The target is the bacterial molybdopterin synthase sulfur carrier subunit.

Target sequence: MEILLFGITREIVGHSALRVPPGEETLHTVGDLKNWLASRYPELKKLSSLAVAVDSEYAMDDQPLSPQNEIALIPPVSGG

Starting nanobody, numbered sequentially rather than by an antibody scheme: EVQLVESGGGLVQAGGSLRLSCVASGITHGLNSAAWYRQPPGNERDWVATIYGGLTDYADSVKGRFTVSRDNAKNTLYLQMNSLEPEDTATYYCWDARRNIWGQGTLVTVSS

Predicted structure:
Amino acid sequence: MEILLFGITREIVGHSALRVPPGEETLHTVGDLKNWLASRYPELKKLSSLAVAVDSEYAMDDQPLSPQNEIALIPPVSGG
Amino acid sequence: EVQLVESGGGLVQAGGSLRLSCVASGITHGLNSAAWYRQPPGNERDWVATIYGGLTDYADSVKGRFTVSRDNAKNTLYLQMNSLEPEDTATYYCWDARRNIWGQGTLVTVSS
């Protein structure tokens, strides 16, 4: 599962895309993904907002994830 | 069955411009989640630009000079490269994030 990283989220993670390893997949929902990311990259918690897009639509925490989803991490609007 | 083919590379003088194309065949949903990478001679592949729906992002080294865009009707991803520098010399690759597939690359050489 590939997660595209934009702006400050890319800078925090150090990569433009992040692969979630198949053996790590306890991630059933968007909320699970957010928790997984925050545990590995604690600086993501410092952002005023952090949205997940699934298949080009902002997603609620309860939304299920599948391997076919196109996922991006959308940071808050950056101020300069 | 899905293939990405890059084109538009070549030799250009520093300060010049090129537009790269990446045409996707065998795709019914287009290149919604895609990126450009480049591999300078003797180096690892580096990220250049990403497009996801209408959102774009760029590596600091190309920001303001390069623009990624997409034509959904043609299943084509573009990279407009302006103000080229010798350090931009590389093989440029198109990447489809959804399918994790790469094109074969197109060589860009920027001479001083």

All structures and outcomes here are computed predictions, not measurements, and real binding may differ.

## Round 1: L55→R

The CDR2 edit L55→R leaves predicted affinity about the same. Leucine rests against the target's F6. Arginine keeps that contact, reaches the target's I74 and hydrogen-bonds to its Y58, but a hydrogen bond between binder S33 and target E70 disappears. The gains and the loss may cancel. The parent, meaning the best design so far, remains the starting nanobody.

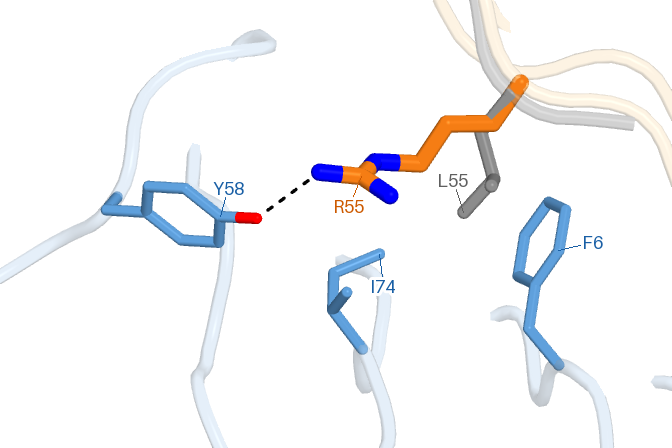
L55→R, with the old side chain in gray, the new one in orange and target residues F6, Y58 and I74 in blue. Only one of the repeated predictions is pictured each time, with dashes for its possible hydrogen bonds; the text counts only contacts that most of the models share.

## Round 2: A97→F

With A97→F in CDR3, predicted affinity falls sharply. Alanine's methyl group touches L4 on a target strand, whereas the phenylalanine variant cannot be placed on the target with confidence. A ring may need more room than this spot offers. The parent keeps A97.

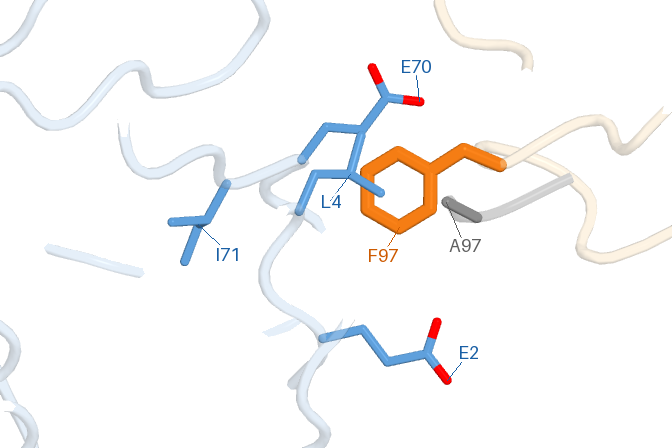
A97→F beside target E2, L4, E70 and I71.

## Round 3: N100→S

Predicted affinity rises with N100→S, also in CDR3. Asparagine only grazes the target's E2 and R19, while serine settles against E2 and hydrogen-bonds to it. A hydroxyl is a good partner for a carboxylate, and the shorter side chain probably presents it at a suitable distance. This variant becomes the parent.

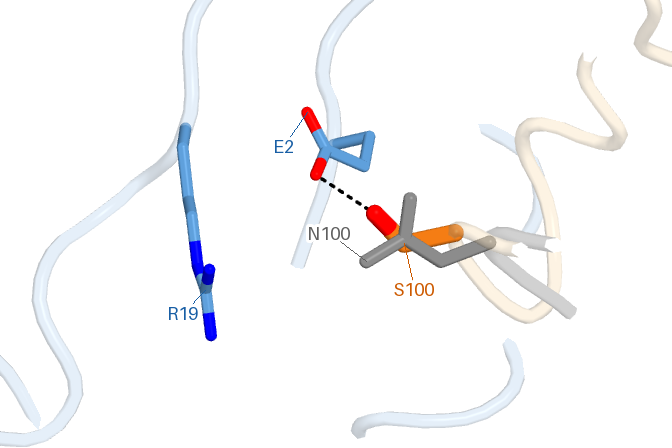
N100→S with target E2 and R19.

## Round 4: A97→F

Tried on the parent carrying S100, A97→F is again predicted to bind far more weakly. This time the ring can be seen lying against target E2, L4 and E70, but other binder residues lose packing: S33 with target E70, Y52 with target I71, and W95 with target E2. The added bulk seems to make its own contacts by disturbing the surrounding fit, and the edit is dropped.

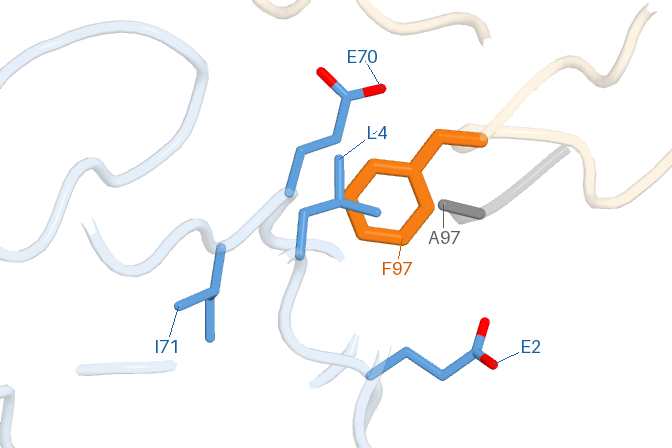
A97→F among target residues E2, L4, E70 and I71.

## Round 5: N32→A

The CDR1 edit N32→A decreases predicted affinity. The asparagine hydrogen-bonds to the target's S56 and E70, while alanine has no polar side chain and makes no lasting contact. Losing those bonds is the likely cost, and N32 stays.

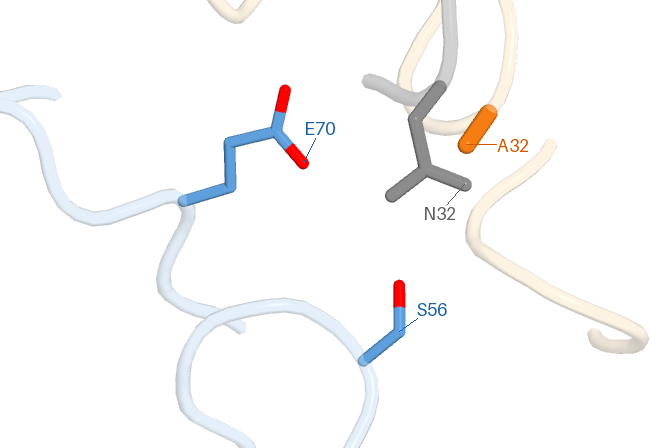
N32→A with target S56 and E70.

## Round 6: D57→T

Predicted affinity falls steeply with D57→T in CDR2. Aspartate lies against target F6, hydrogen-bonds to the backbone of target G7 and forms a salt bridge with R10 on a target helix. The threonine variant has no reliable binding position. Being neutral, threonine cannot replace the salt bridge, which plausibly anchors this side of the interface. D57 is retained.

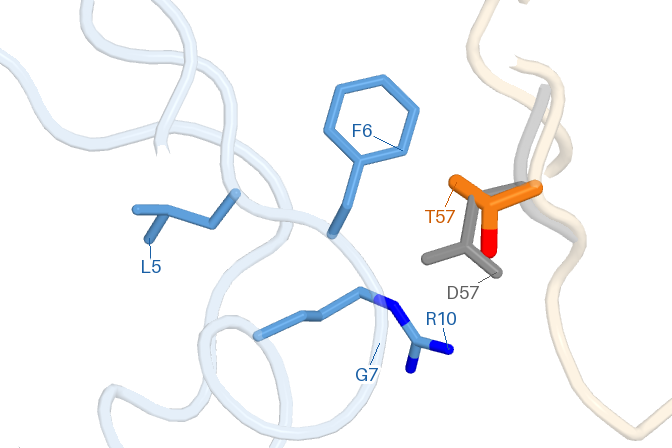
D57→T, overlaid on the parent's pose, near target L5, F6, G7 and R10.

## Round 7: L55→P

With L55→P, the nanobody is predicted to bind more weakly. Proline touches target F6 just as leucine does, and binder R98 even gains a hydrogen bond to the backbone of target Q68, so the contacts do not explain the decline. Proline's restricted backbone may suit CDR2 poorly. The parent is unchanged.

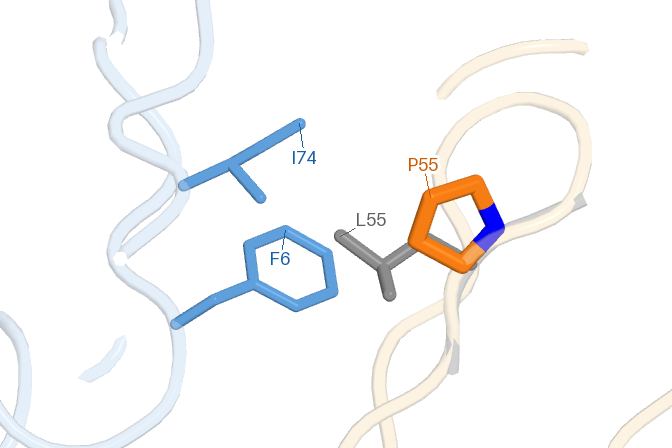
L55→P next to target F6 and I74.

## Round 8: Y52→W

Y52→W in CDR2 brings a large decrease in predicted affinity. Tyrosine nestles among target L4, F6, A53, S56, E70, I71 and A72, and hydrogen-bonds to the target backbone at A53, D55, S56 and E70. Its ring suits the nonpolar side chains, and its hydroxyl suits the polar backbone. Tryptophan gives no dependable model of the complex, probably because it is larger and lacks that hydroxyl. Y52 stays.

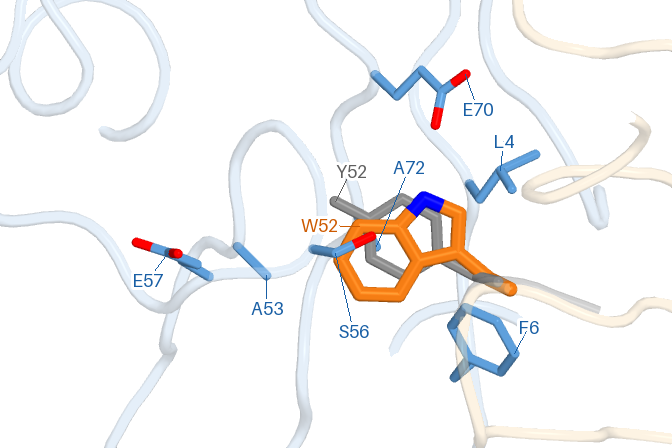
Y52→W amid target L4, F6, A53, S56, E57, E70 and A72.

## Round 9: G53→L

One position along CDR2, G53→L makes predicted affinity fall sharply. Glycine only brushes target S56, and with leucine the nanobody's placement becomes uncertain. There are no new contacts to interpret, though leucine's branched shape may fit badly here. The edit is not kept.

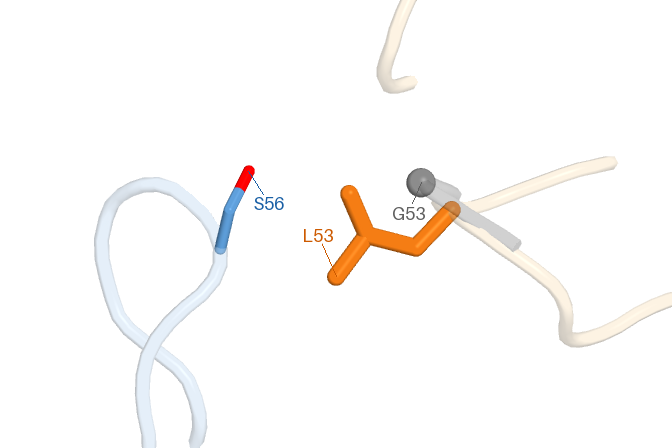
G53→L beside target S56.

## Round 10: Y52→I

The Y52→I variant is predicted to bind much more weakly. Tyrosine's broad packing and backbone hydrogen bonds give way to a complex with no well-defined arrangement. Isoleucine is nonpolar but has neither a flat ring nor a polar tip, which suggests that hydrophobicity alone does not satisfy this site. The parent stands.

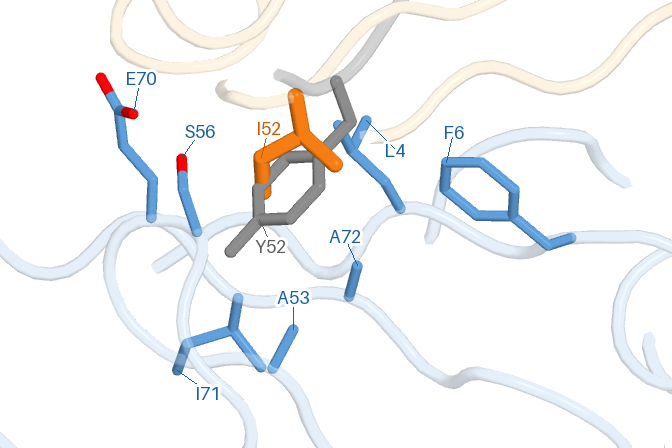
Y52→I with target L4, F6, A53, S56, E70, I71 and A72.

## Round 11: Y52→S

Predicted affinity decreases with Y52→S. Of tyrosine's contacts, serine keeps only the one with target F6, presumably being too short to reach the rest. Binder R98 meanwhile gains a salt bridge to target D55 and a hydrogen bond to the backbone of target Q68. These may explain why the loss is milder than with tryptophan or isoleucine, but tyrosine remains in the parent.

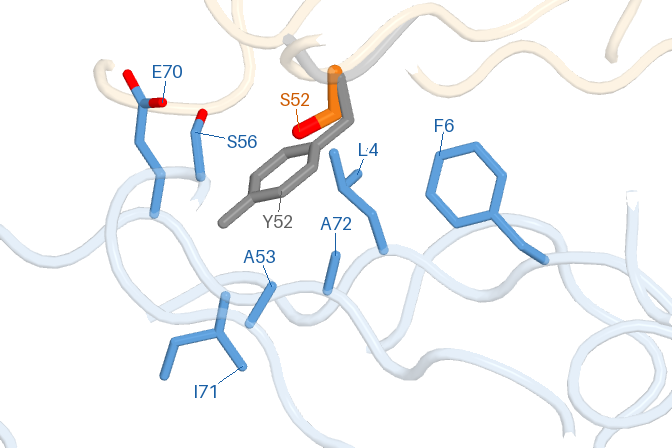
Y52→S near target L4, F6, A53, S56, E70, I71 and A72.

## Round 12: L55→H

L55→H increases predicted affinity. Where leucine touches only target F6, histidine lies against both F6 and I74, and binder Y52 now reaches that isoleucine too. Arginine also touches target I74 in round 1 without benefit, so that contact alone is unlikely to be the reason. The compact ring may instead extend the packing while leaving its neighbors well seated. H55 joins S100 in the new parent.

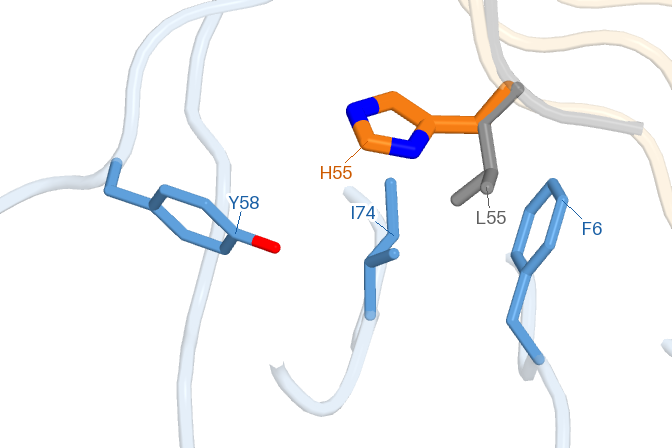
L55→H with target F6, Y58 and I74.

## Round 13: Y52→G

With Y52→G, predicted affinity falls a long way. Glycine removes the whole side chain, whose contacts now stretch from target L4 and F6 to I74, and no trustworthy binding position emerges. An unfilled site and a floppier loop could both contribute. The edit is discarded.

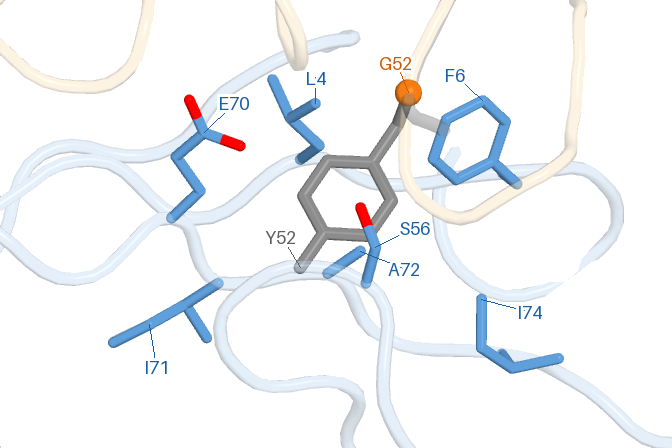
Y52→G among target L4, F6, S56, E70, I71, A72 and I74.

## Round 14: A97→I

Back in CDR3, A97→I greatly decreases predicted affinity. Alanine fits against target L4, but the isoleucine variant cannot be positioned reliably. Together with the phenylalanine results, this suggests that space is tight, even for a side chain whose chemistry matches a leucine. A97 remains.

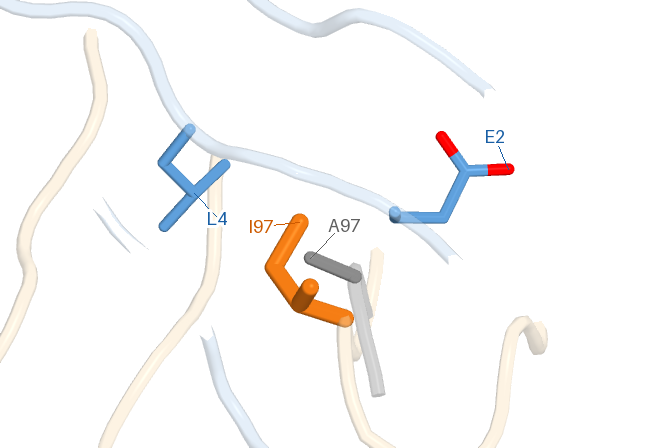
A97→I beside target E2 and L4.

## Round 15: R98→S

The neighboring CDR3 edit, R98→S, gives a design predicted to bind far more weakly. In the parent, arginine lies along target E70 and forms a salt bridge with it. Serine has neither the reach nor the charge, a likely reason that the modelled complex becomes uncertain. The parent keeps R98.

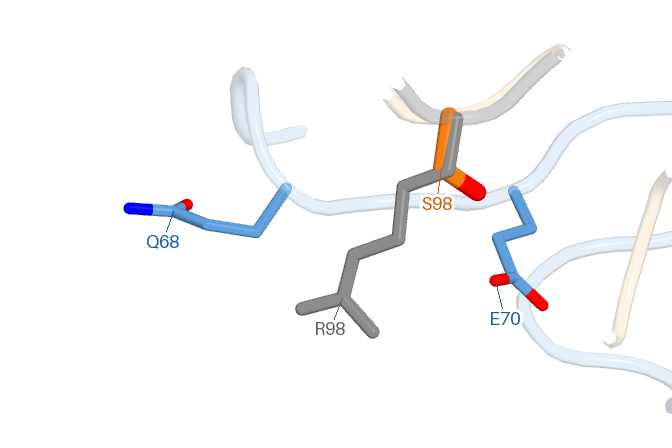
R98→S, overlaid on the parent's pose, with target Q68 and E70.

## Round 16: G53→F

With G53→F in CDR2, the nanobody is predicted to bind more tightly. Glycine hardly meets target S56, whereas phenylalanine packs against target D55, S56 and E70, and binder T50 gains contact with target L4. Given leucine's result in round 9, added bulk is not a sufficient explanation. A flat ring may lie better on this surface, although the parent has also acquired H55 since then, so the comparison is imperfect. F53 is carried forward.

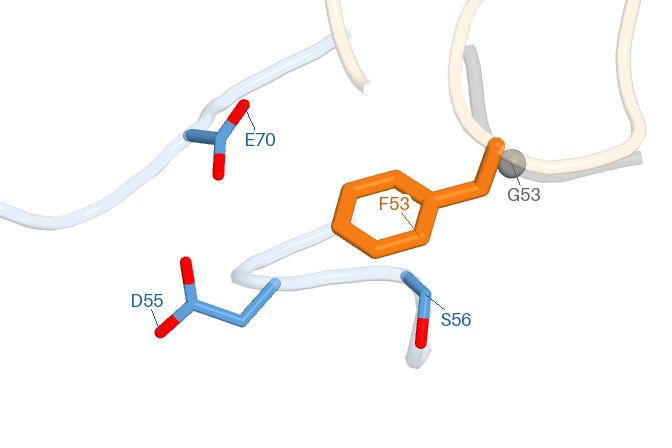
G53→F with target D55, S56 and E70.

## The resulting design

The best design overall combines N100→S, L55→H and G53→F, and is predicted to bind far more tightly than the starting nanobody.

Final sequence: EVQLVESGGGLVQAGGSLRLSCVASGITHGLNSAAWYRQPPGNERDWVATIYFGHTDYADSVKGRFTVSRDNAKNTLYLQMNSLEPEDTATYYCWDARRSIWGQGTLVTVSS

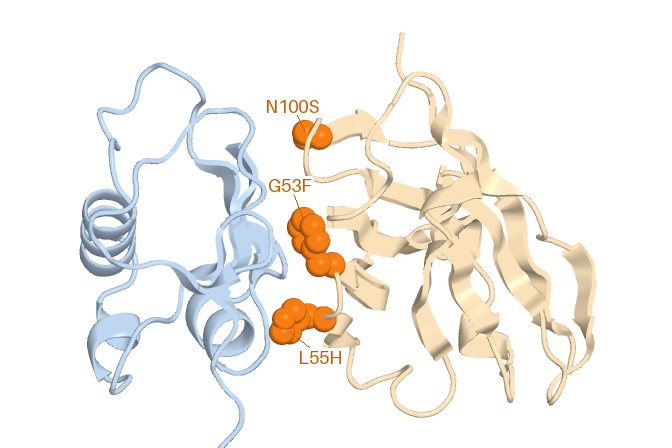
The whole final complex, with the target in pale blue, the binder in pale orange and the side chains that differ from the start as orange spheres.

## What this target wants

The predictions favor an interface built around CDR2. Binder Y52 supplies a ring for the target's nonpolar patch around L4 and F6, together with hydrogen bonds to the nearby backbone, and every replacement tried lowers predicted affinity. Flat rings are favored beside it, with F53 against target D55, S56 and E70, and H55 against target F6 and I74.

Around that core, the predictions favor matched polar partners: an acidic D57 for target R10, a long, basic R98 for target E70, and a small hydroxyl at S100 for target E2. Binder N32 is preferred to alanine, although its hydrogen bonds are not among the final design's contacts. Binder S33, Y37, W47, T50 and W95 also touch the target, but their preferences are untested.

The changes to avoid, by these predictions, are replacing binder Y52, removing either salt bridge, enlarging A97 to a bulky residue, and placing proline at binder position 55 or leucine at 53. Extra contacts seem to help only when the existing fit survives them.